# Minibinder edits against a Unionidae DUF1772 domain-containing protein

The target was a DUF1772 domain-containing protein from Unionidae, possibly just one domain of it.

Target sequence: MKSIALADALKLGAVGCTGLFAGNAMYINLVDIPSKINLDIKFLLASWKDAFHRAKKIQGSLVVLGAACGYGAYYFEVPSNKCKMYLIASTAFLSLWPYTILFMFPDIEKLCENDCLEKREESWIRDKIRAWNTKHMFRTVVSIASFGAFTFALWVHG

Starting binder: DDDEYEEEKEDDKIFILSQGLIIQVIKLILIERLKEEDDEDSEEVIKLLLIFDLIMKYSVYKFISN

Computed backbone of the complex, before any changes:
């Protein structure tokens, strides 16, 4: 039985992290939000906030860990076998970090305010959650692309 | 509860900045490795990582300013 080199283990880590992220992201977009968007606004907002705080820890960690795995896979690979696709896919996956901060956090902060139900109309809150889900679809697509790129690189190049 | 909200917001800030620091360290190590390879493809990847680094720094600045 052949020992798994560190670089090979990190390639598997990159595939695993992007796959887990992509699966979770698809569930949020296609199952979770559509299934609850028409709930009474008090329950919708409470559910969204709780899910967001839990998911940010998981998805944030997967982005950093997955990118670190992909970069590490390149770093520790022997010179004759290095593949720059691991660098490109890692950077694409890691781009979700600044994307979330720049394009998603402003609305997230408004939705998470303690007095959101008191100062915002129900339709505003529901529309912001829909807008958040649309922006989240970009994260889903990029993570699927990164998962595909890592998987393809592993399959074809090794 | 205003105190609990402010503490949660501060915890989020620390979490994001910690992630930013980890990312920065990884990129610096990788850039040094790519410089050792000293070929045209490595130079292009270094340029990509440097541009991405600017985007990361800008996002942290915007996060802190808000």
């Amino acid at each position: 039985m052949k020992s798994i080199a560190l670089a090979d283990a990190l390639k598997l880590g990159a595939v695993g992290c992007t796959g887990l992220f992509a699966g979770n992201a698809m569930y949020i977009n296609l199952v979770d939000i559509p299934s609850k968007i028409n709930l009474d606004i008090k329950f919708l907002l409470a559910s969204w906030k709780d899910a967001f705080h839990r998911a940010k820890k998981i998805q944030g960690s997967l982005v950093v860990l997955g990118a670190a795995c992909g970069y590490g896979a390149y770093y520790f690979e022997v010179p004759s076998n290095k593949c720059k696709m691991y660098l490109i896919a890692s950077t694409a996956f890691l781009s979700l970090w600044p994307y979330t901060i720049l394009f998603m956090f402003p609305d997230i902060e408004k939705l998470c305010e303690n007095d959101c139900l008191e100062k915002r109309e129900e339709s505003w809150i529901r529309d912001k959650i829909r807008a958040w889900n649309t922006k989240h679809m970009f994260r889903t697509v990029v993570s699927i692309a990164s998962f595909g790129a890592f998987t393809f690189a592993l399959w074809v190049h090794g | 509860d205003d105190d609990e909200y402010e503490e949660e917001k501060e915890d989020d800030k620390i979490f994001i900045l910690s992630q930013g620091l980890i990312i920065q360290v990884i990129k610096l190590i990788l850039i040094e490795r790519l410089k050792e390879e000293d070929d045209e493809d490595s130079e292009e990847v270094i340029k990509l990582l440097l541009i991405f680094d600017l985007i990361m720094k800008y996002s942290v600045y915007k996060f802190i300013s808000n």

All structures and binding effects here were computed rather than measured, and may be mistaken.

## Design 1: E37R

The binder's Glu37 lay against and hydrogen-bonded to target Tyr74, and formed a salt bridge with target Lys84. The E37R variant was predicted to bind far less tightly than the running best, then the starting binder. No reliable complex emerged, probably because arginine set a positive charge against Lys84.

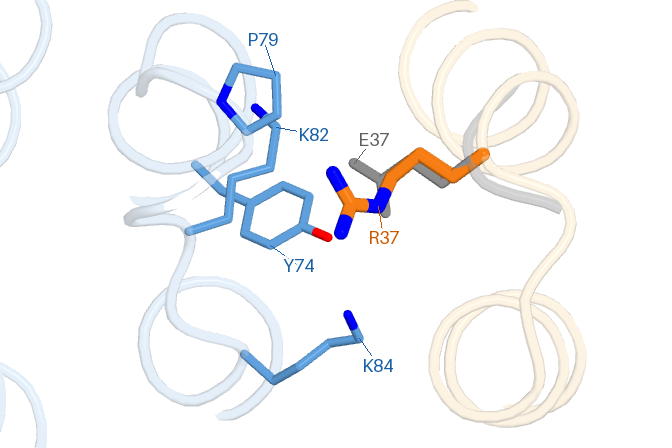
E37R near target Tyr74, Lys82 and Lys84, with the old side chain gray, the new one orange and target residues blue. Throughout, dashed lines are the polar contacts of just the one model drawn; the discussion ignores those that don't recur across predictions.

## Design 2: L49K

Leu49, on the binder's second helix, rested on target Tyr71. Following L49K, the target was expected to be bound much worse. The binder could not be placed confidently, perhaps because a charged group was costly to bury in this nonpolar contact.

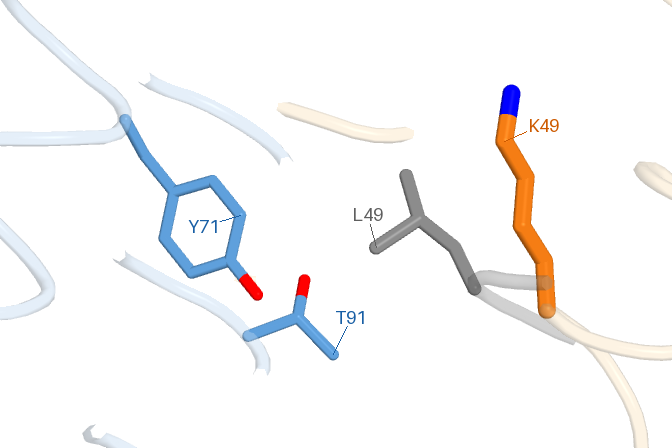
L49K near target Tyr71 and Thr91.

## Design 3: K62Y

The binder's Lys62 leaned on target Leu102. K62Y was likely a setback. Tyrosine still touched Leu102 and found no new partner, so the contacts did not explain the decline.

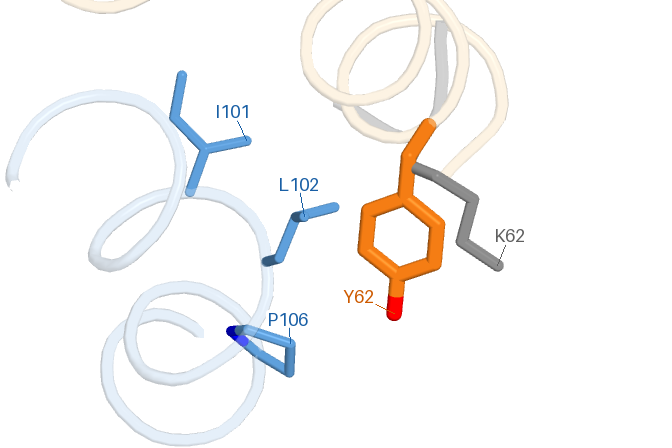
K62Y near target Ile101, Leu102 and Pro106.

## Design 4: E37Q

This edit removed the charge of binder Glu37, the partner of target Tyr74 and Lys84. With E37Q, the modelled complex seemed more loosely bound. Glutamine kept the Tyr74 hydrogen bond but lost the packing and the salt bridge. Together with the steeper fall for arginine, this suggested that negative charge mattered here.

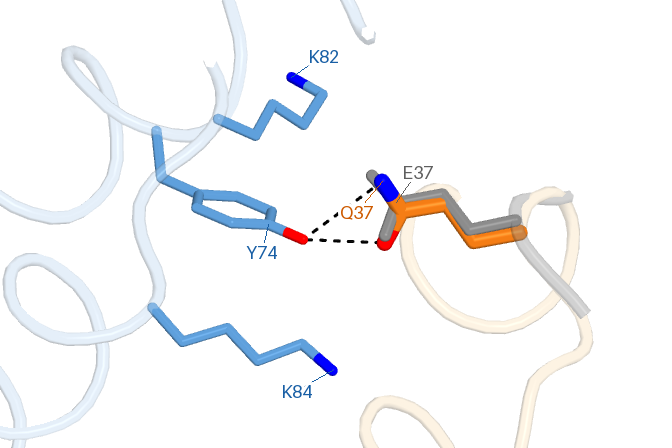
E37Q near target Tyr74, Lys82 and Lys84.

## Design 5: E37L+F52S+Y58M

Besides Glu37, these edits replaced binder Phe52, which covered target Thr91, Leu94, Ser95 and Pro98, and binder Tyr58, which met target Leu102. The model said they greatly weakened the interface, and it gave no dependable arrangement. Leucine could not make glutamate's polar bonds and serine offered little packing surface, but neither effect was isolated.

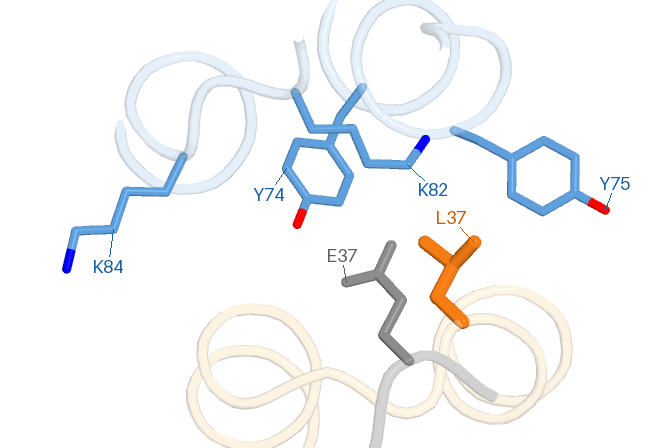
E37L near target Tyr74, Tyr75, Lys82 and Lys84.

## Design 6: D12E+R33Y+F52R

Binder Asp12 paired with target Lys56, Arg33 lay on target Tyr75 near the like-charged Lys82, and Phe52 covered the target's Thr91–Pro98 patch. Computationally, the variant bound very unfavorably compared with the running best. Its placement was uncertain. Arginine on that largely nonpolar patch was one possible cause among the three edits.

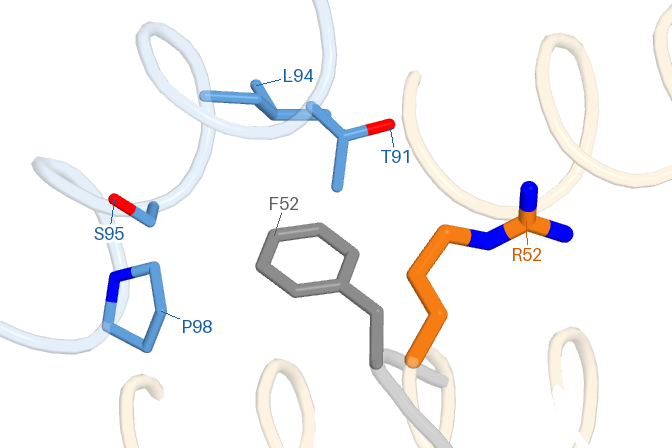
F52R near target Thr91, Leu94, Ser95 and Pro98, with the variant overlaid on the earlier design's position.

## Design 7: I29A

Ile29, on the binder's first helix, touched target Tyr75. The I29A variant was predicted to bind more tightly and became the running best. Alanine only grazed Tyr75, while binder Ile16 gained contact with target Ile101 and binder Met56 with target Leu94. The smaller side chain may have let the helices settle differently.

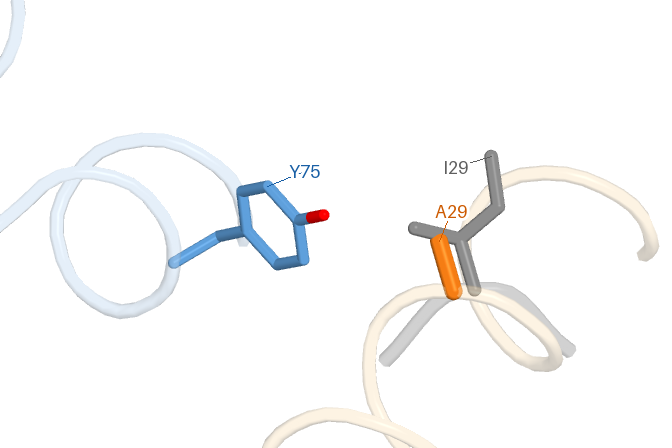
I29A near target Tyr75.

## Design 8: E6K+L30I+R33K

Binder Glu6 had no lasting target contact, and Leu30 sat on target Tyr71 and Leu87. Binder Arg33 now hydrogen-bonded to target Tyr75 and lay against both it and Lys82. Following these edits, the target was expected to be bound better, and all three were kept.

Lys6 still had no steady partner, Ile30 added Tyr75 to its contacts, and Lys33 touched only Tyr75. A few contacts elsewhere disappeared, including Ile16 with target Ile101. Wider packing at position 30 or less repulsion from Lys82 may have helped, though no edit was tested alone.

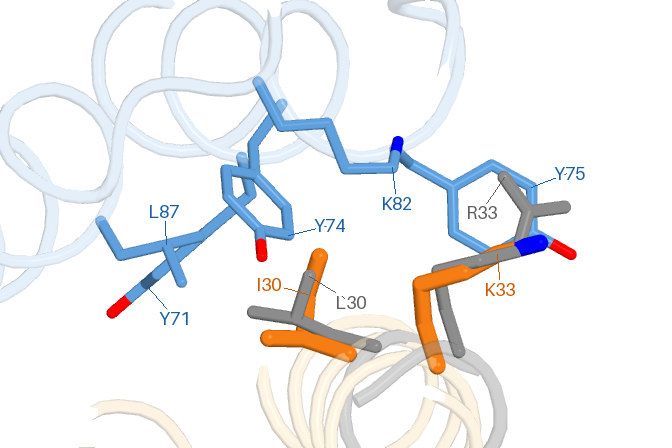
L30I+R33K near target Tyr71, Tyr74, Tyr75, Lys82 and Leu87.

## Design 9: I23M

Binder Ile23 contacted target Leu94 and Trp97. I23M was likely an improvement and was carried forward. Methionine left Trp97, kept Leu94 and reached target Val64, Ala67 and Tyr71. Its long, flexible chain apparently suited the space between two target helices. Binder Lys27 also gained target Tyr71, and the Ile16–Ile101 and Met56–Leu94 contacts returned.

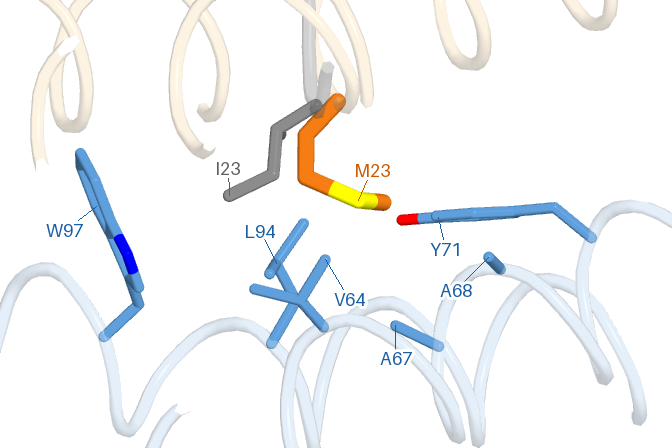
I23M near target Val64, Ala67, Ala68, Tyr71, Leu94 and Trp97.

## Design 10: M23L+I30V+L34F

Binder Met23 spanned target Val64, Ala67, Tyr71 and Leu94. Binder Ile30 touched target Tyr71, Tyr75 and Leu87, and Leu34 touched target Tyr74 and Leu87. With these edits, the modelled complex seemed far more loosely bound.

Leu23 traded Ala67 and Tyr71 for Trp97, Val30 kept only Tyr71, and Phe34 retained both partners. Binder Glu8 also lost its salt bridge to target Lys56. Shorter reach at positions 23 and 30 was a plausible cause, although Phe34 could have contributed.

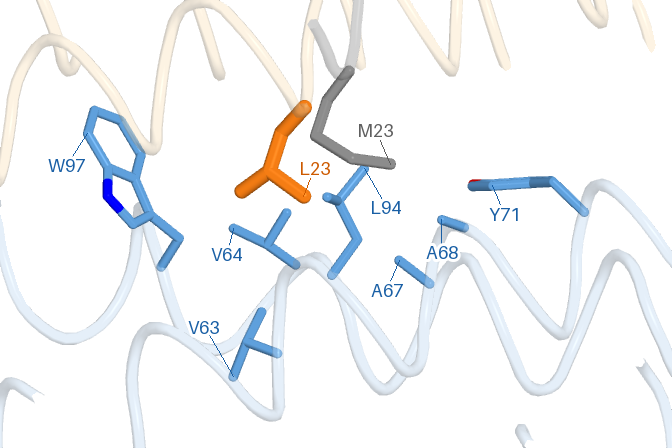
M23L near target Val64, Ala67, Tyr71, Leu94 and Trp97.

## Design 11: G20A

Binder Gly20 only skimmed target Trp97. The model said G20A left the interface about as strong, and the edit was not kept. The added methyl met Trp97 while binder Met56 lost target Pro98, changes that may have cancelled out.

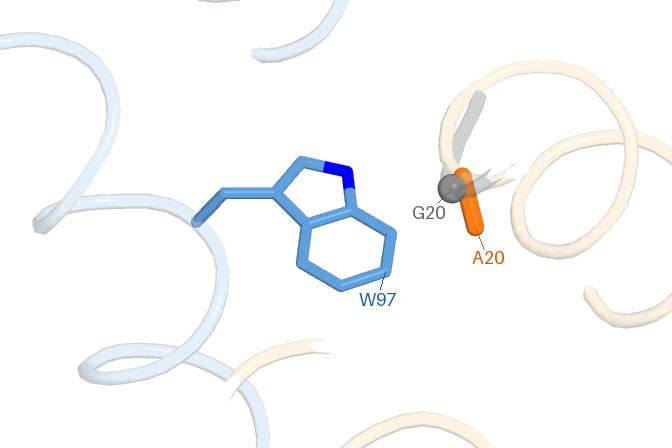
G20A near target Trp97.

## Design 12: L34D

Binder Leu34 nestled against target Tyr74 and Leu87. Computationally, the L34D binder compared very unfavorably with the running best. No trustworthy complex was obtained. A short, charged side chain probably fitted this hydrophobic spot poorly, even with target Lys84 nearby.

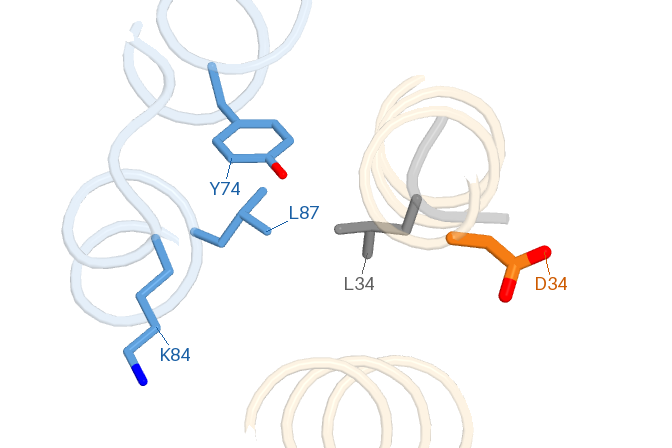
L34D near target Tyr74, Lys84 and Leu87.

## Design 13: E8L+E37P+Y58S

Binder Glu8 bonded to target His53 and Lys56, Glu37 to target Tyr74 and Lys84, and Tyr58 rested on target Leu102. The variant was predicted to bind far less tightly. Its position was unresolved. Two acidic partners for the target's lysines were gone and proline may have distorted the first helix, but these effects could not be separated.

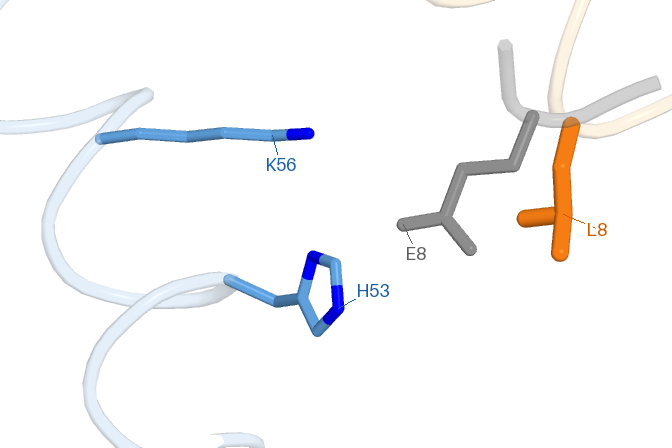
E8L near target His53 and Lys56.

## Design 14: I16W+K33E+L34W

Binder Ile16 touched target Trp97 and Ile101, Lys33 touched target Tyr75 and Lys82, and Leu34 touched target Tyr74 and Leu87. Following these edits, the target was expected to be bound much worse. No convincing arrangement appeared. Two tryptophans may have crowded the interface, and the charge reversal's own effect remained unknown.

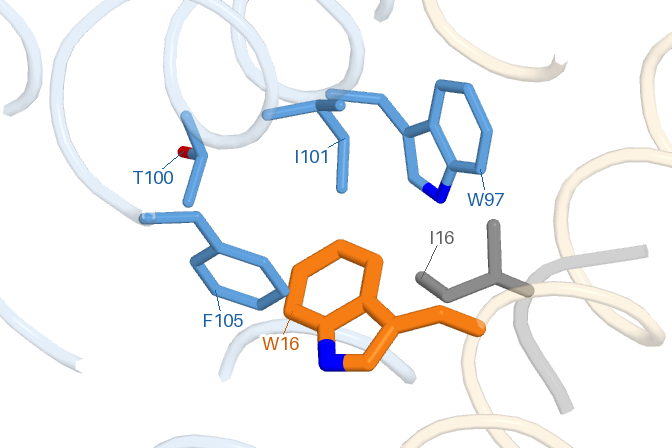
I16W near target Trp97, Thr100, Ile101 and Phe105.

## Design 15: D39Q

Asp39, in the loop between the binder's helices, brushed target Lys84. D39Q was likely a wash and was not adopted. Gln39 hydrogen-bonded to Lys84, and binder Asp41 gained a salt bridge to it. These bonds perhaps added little because Glu37 already paired with that lysine.

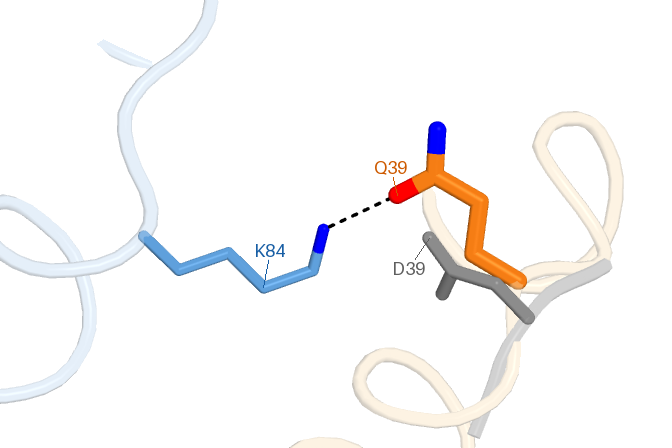
D39Q near target Lys84.

## Design 16: S59A

Binder Ser59 faced target Pro98, Ile101 and Leu102. With S59A, the modelled complex seemed about as tightly bound, so the running best stood. Alanine kept all three contacts, suggesting the hydroxyl was dispensable. Elsewhere, binder Glu8 lost its bonds to target His53 and Lys56, and binder Ile16 lost target Ile101.

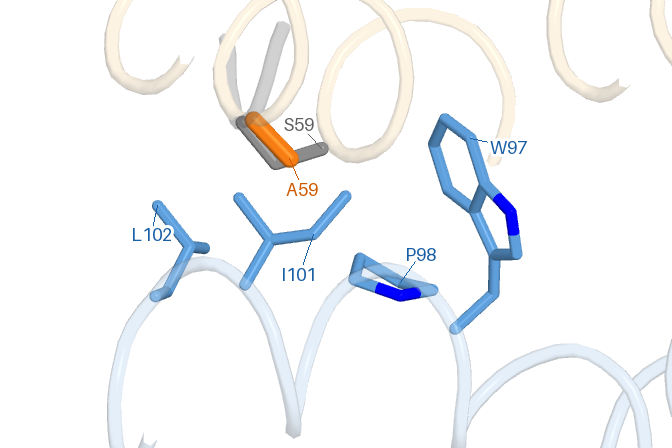
S59A near target Trp97, Pro98, Ile101 and Leu102.

## Design 17: D12W+G20I+S59F

Binder Asp12 paired with target Lys56, Gly20 lay just beside target Trp97, and Ser59 faced target Pro98, Ile101 and Leu102. The model said these edits severely weakened the interface. It could not settle on a complex. Bulk at two small positions may have held the helices off the target, and the Asp12 salt bridge was no longer possible.

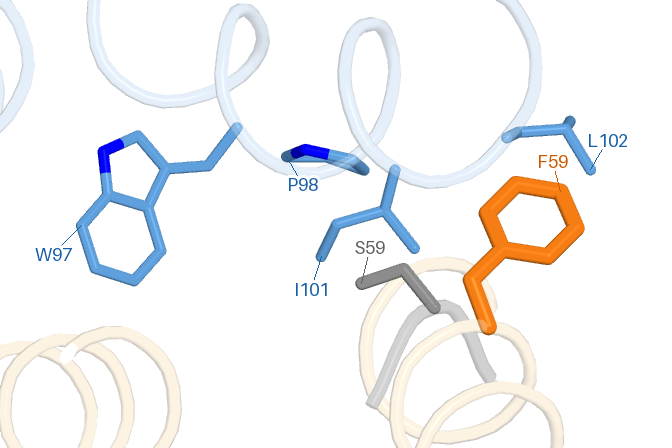
S59F near target Trp97, Pro98, Ile101 and Leu102.

## Design 18: D12S+L34V+F52Y

Binder Asp12 paired with target Lys56, Leu34 met target Tyr74 and Leu87, and Phe52 covered target Thr91, Leu94, Ser95 and Pro98. Computationally, the variant bound far less favorably than the running best.

Ser12 made only a hydrogen bond to Lys56, Val34 lost Leu87, and Tyr52 kept just Thr91 and Ser95. Binder Glu37 lost its bonds to target Tyr74 and Lys84, although binder Asp39 picked up Lys84. The damage may have been spread over several sites.

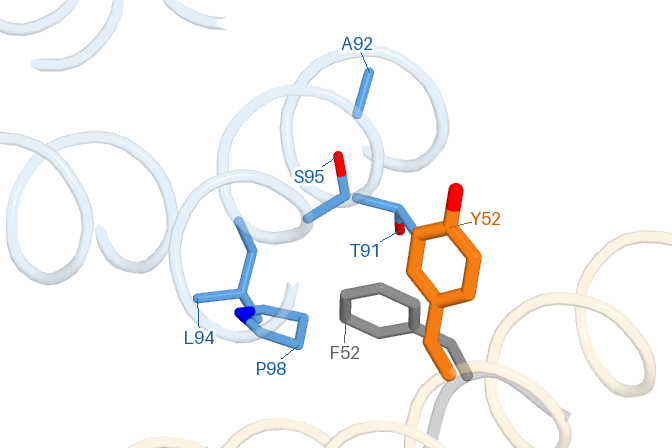
F52Y near target Thr91, Leu94, Ser95 and Pro98.

## Design 19: Y5D+F52M+S59A

Binder Tyr5 lightly touched target Glu109, Cys112 and Asn114. Binder Phe52 covered the target's Thr91–Pro98 patch, and Ser59 faced target Pro98, Ile101 and Leu102. The variant was predicted to bind more tightly and became the running best.

Asp5 only grazed Asn114, Met52 kept Thr91 and Ser95, and Ala59 kept all three partners. The Glu8 and Ile16 contacts lost with S59A alone disappeared again. Since that edit had been neutral, the gain probably involved Y5D, F52M or the combination, but the contacts did not explain it.

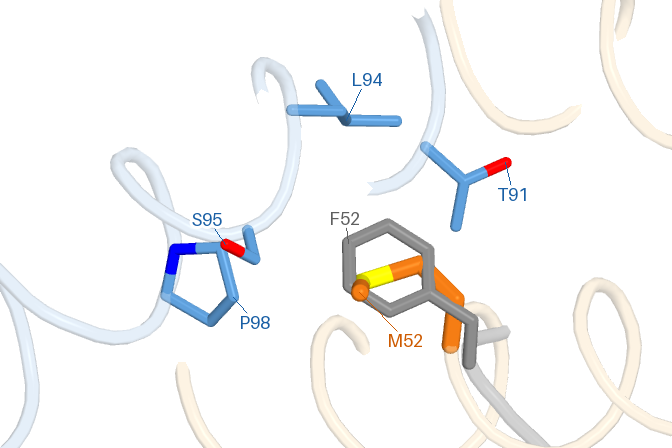
F52M near target Thr91, Leu94, Ser95 and Pro98.

## The final binder

Design 19 was the best overall, carrying Y5D+E6K+I23M+I29A+L30I+R33K+F52M+S59A. It was predicted to bind far better than the starting binder, with a confidently modelled interface.

Final binder: DDDEDKEEKEDDKIFILSQGLIMQVIKLAIIEKLKEEDDEDSEEVIKLLLIMDLIMKYAVYKFISN

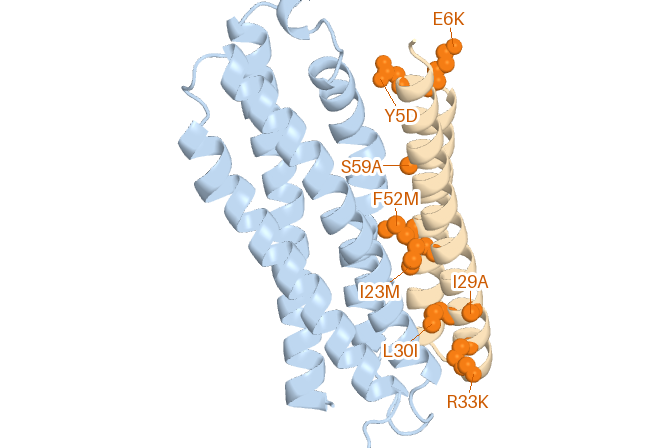
The final complex, with the target pale blue, the binder pale orange and side chains that differ from the start as orange spheres.

## What the predictions favored

The predictions favored two helices laying hydrophobic side chains along the target. Binder Met23 reached from target Val64 and Tyr71 across to Leu94, while binder Ile30, Leu34 and Leu49 covered target Tyr71, Tyr74, Tyr75 and Leu87. Binder Ile16, Gln19, Met56 and Val60, never edited singly, surrounded target Trp97. Methionine or phenylalanine served at binder position 52, over target Thr91 and Ser95.

Acidic residues flanked this core. Binder Glu37 was preferred against target Tyr74 and Lys84, and binder Asp12 paired with target Lys56, though it was only changed alongside other edits. Alanine was favored at binder position 29 and tolerated at 20 and 59.

The clearest things to avoid were lysine at binder position 49, aspartate at 34, loss or reversal of the charge at 37, and tyrosine at 62. Bulky residues at 16, 20, 34 and 59, and serine, arginine or tyrosine at 52, appeared only in combinations predicted to bind poorly, so the case against each was less certain.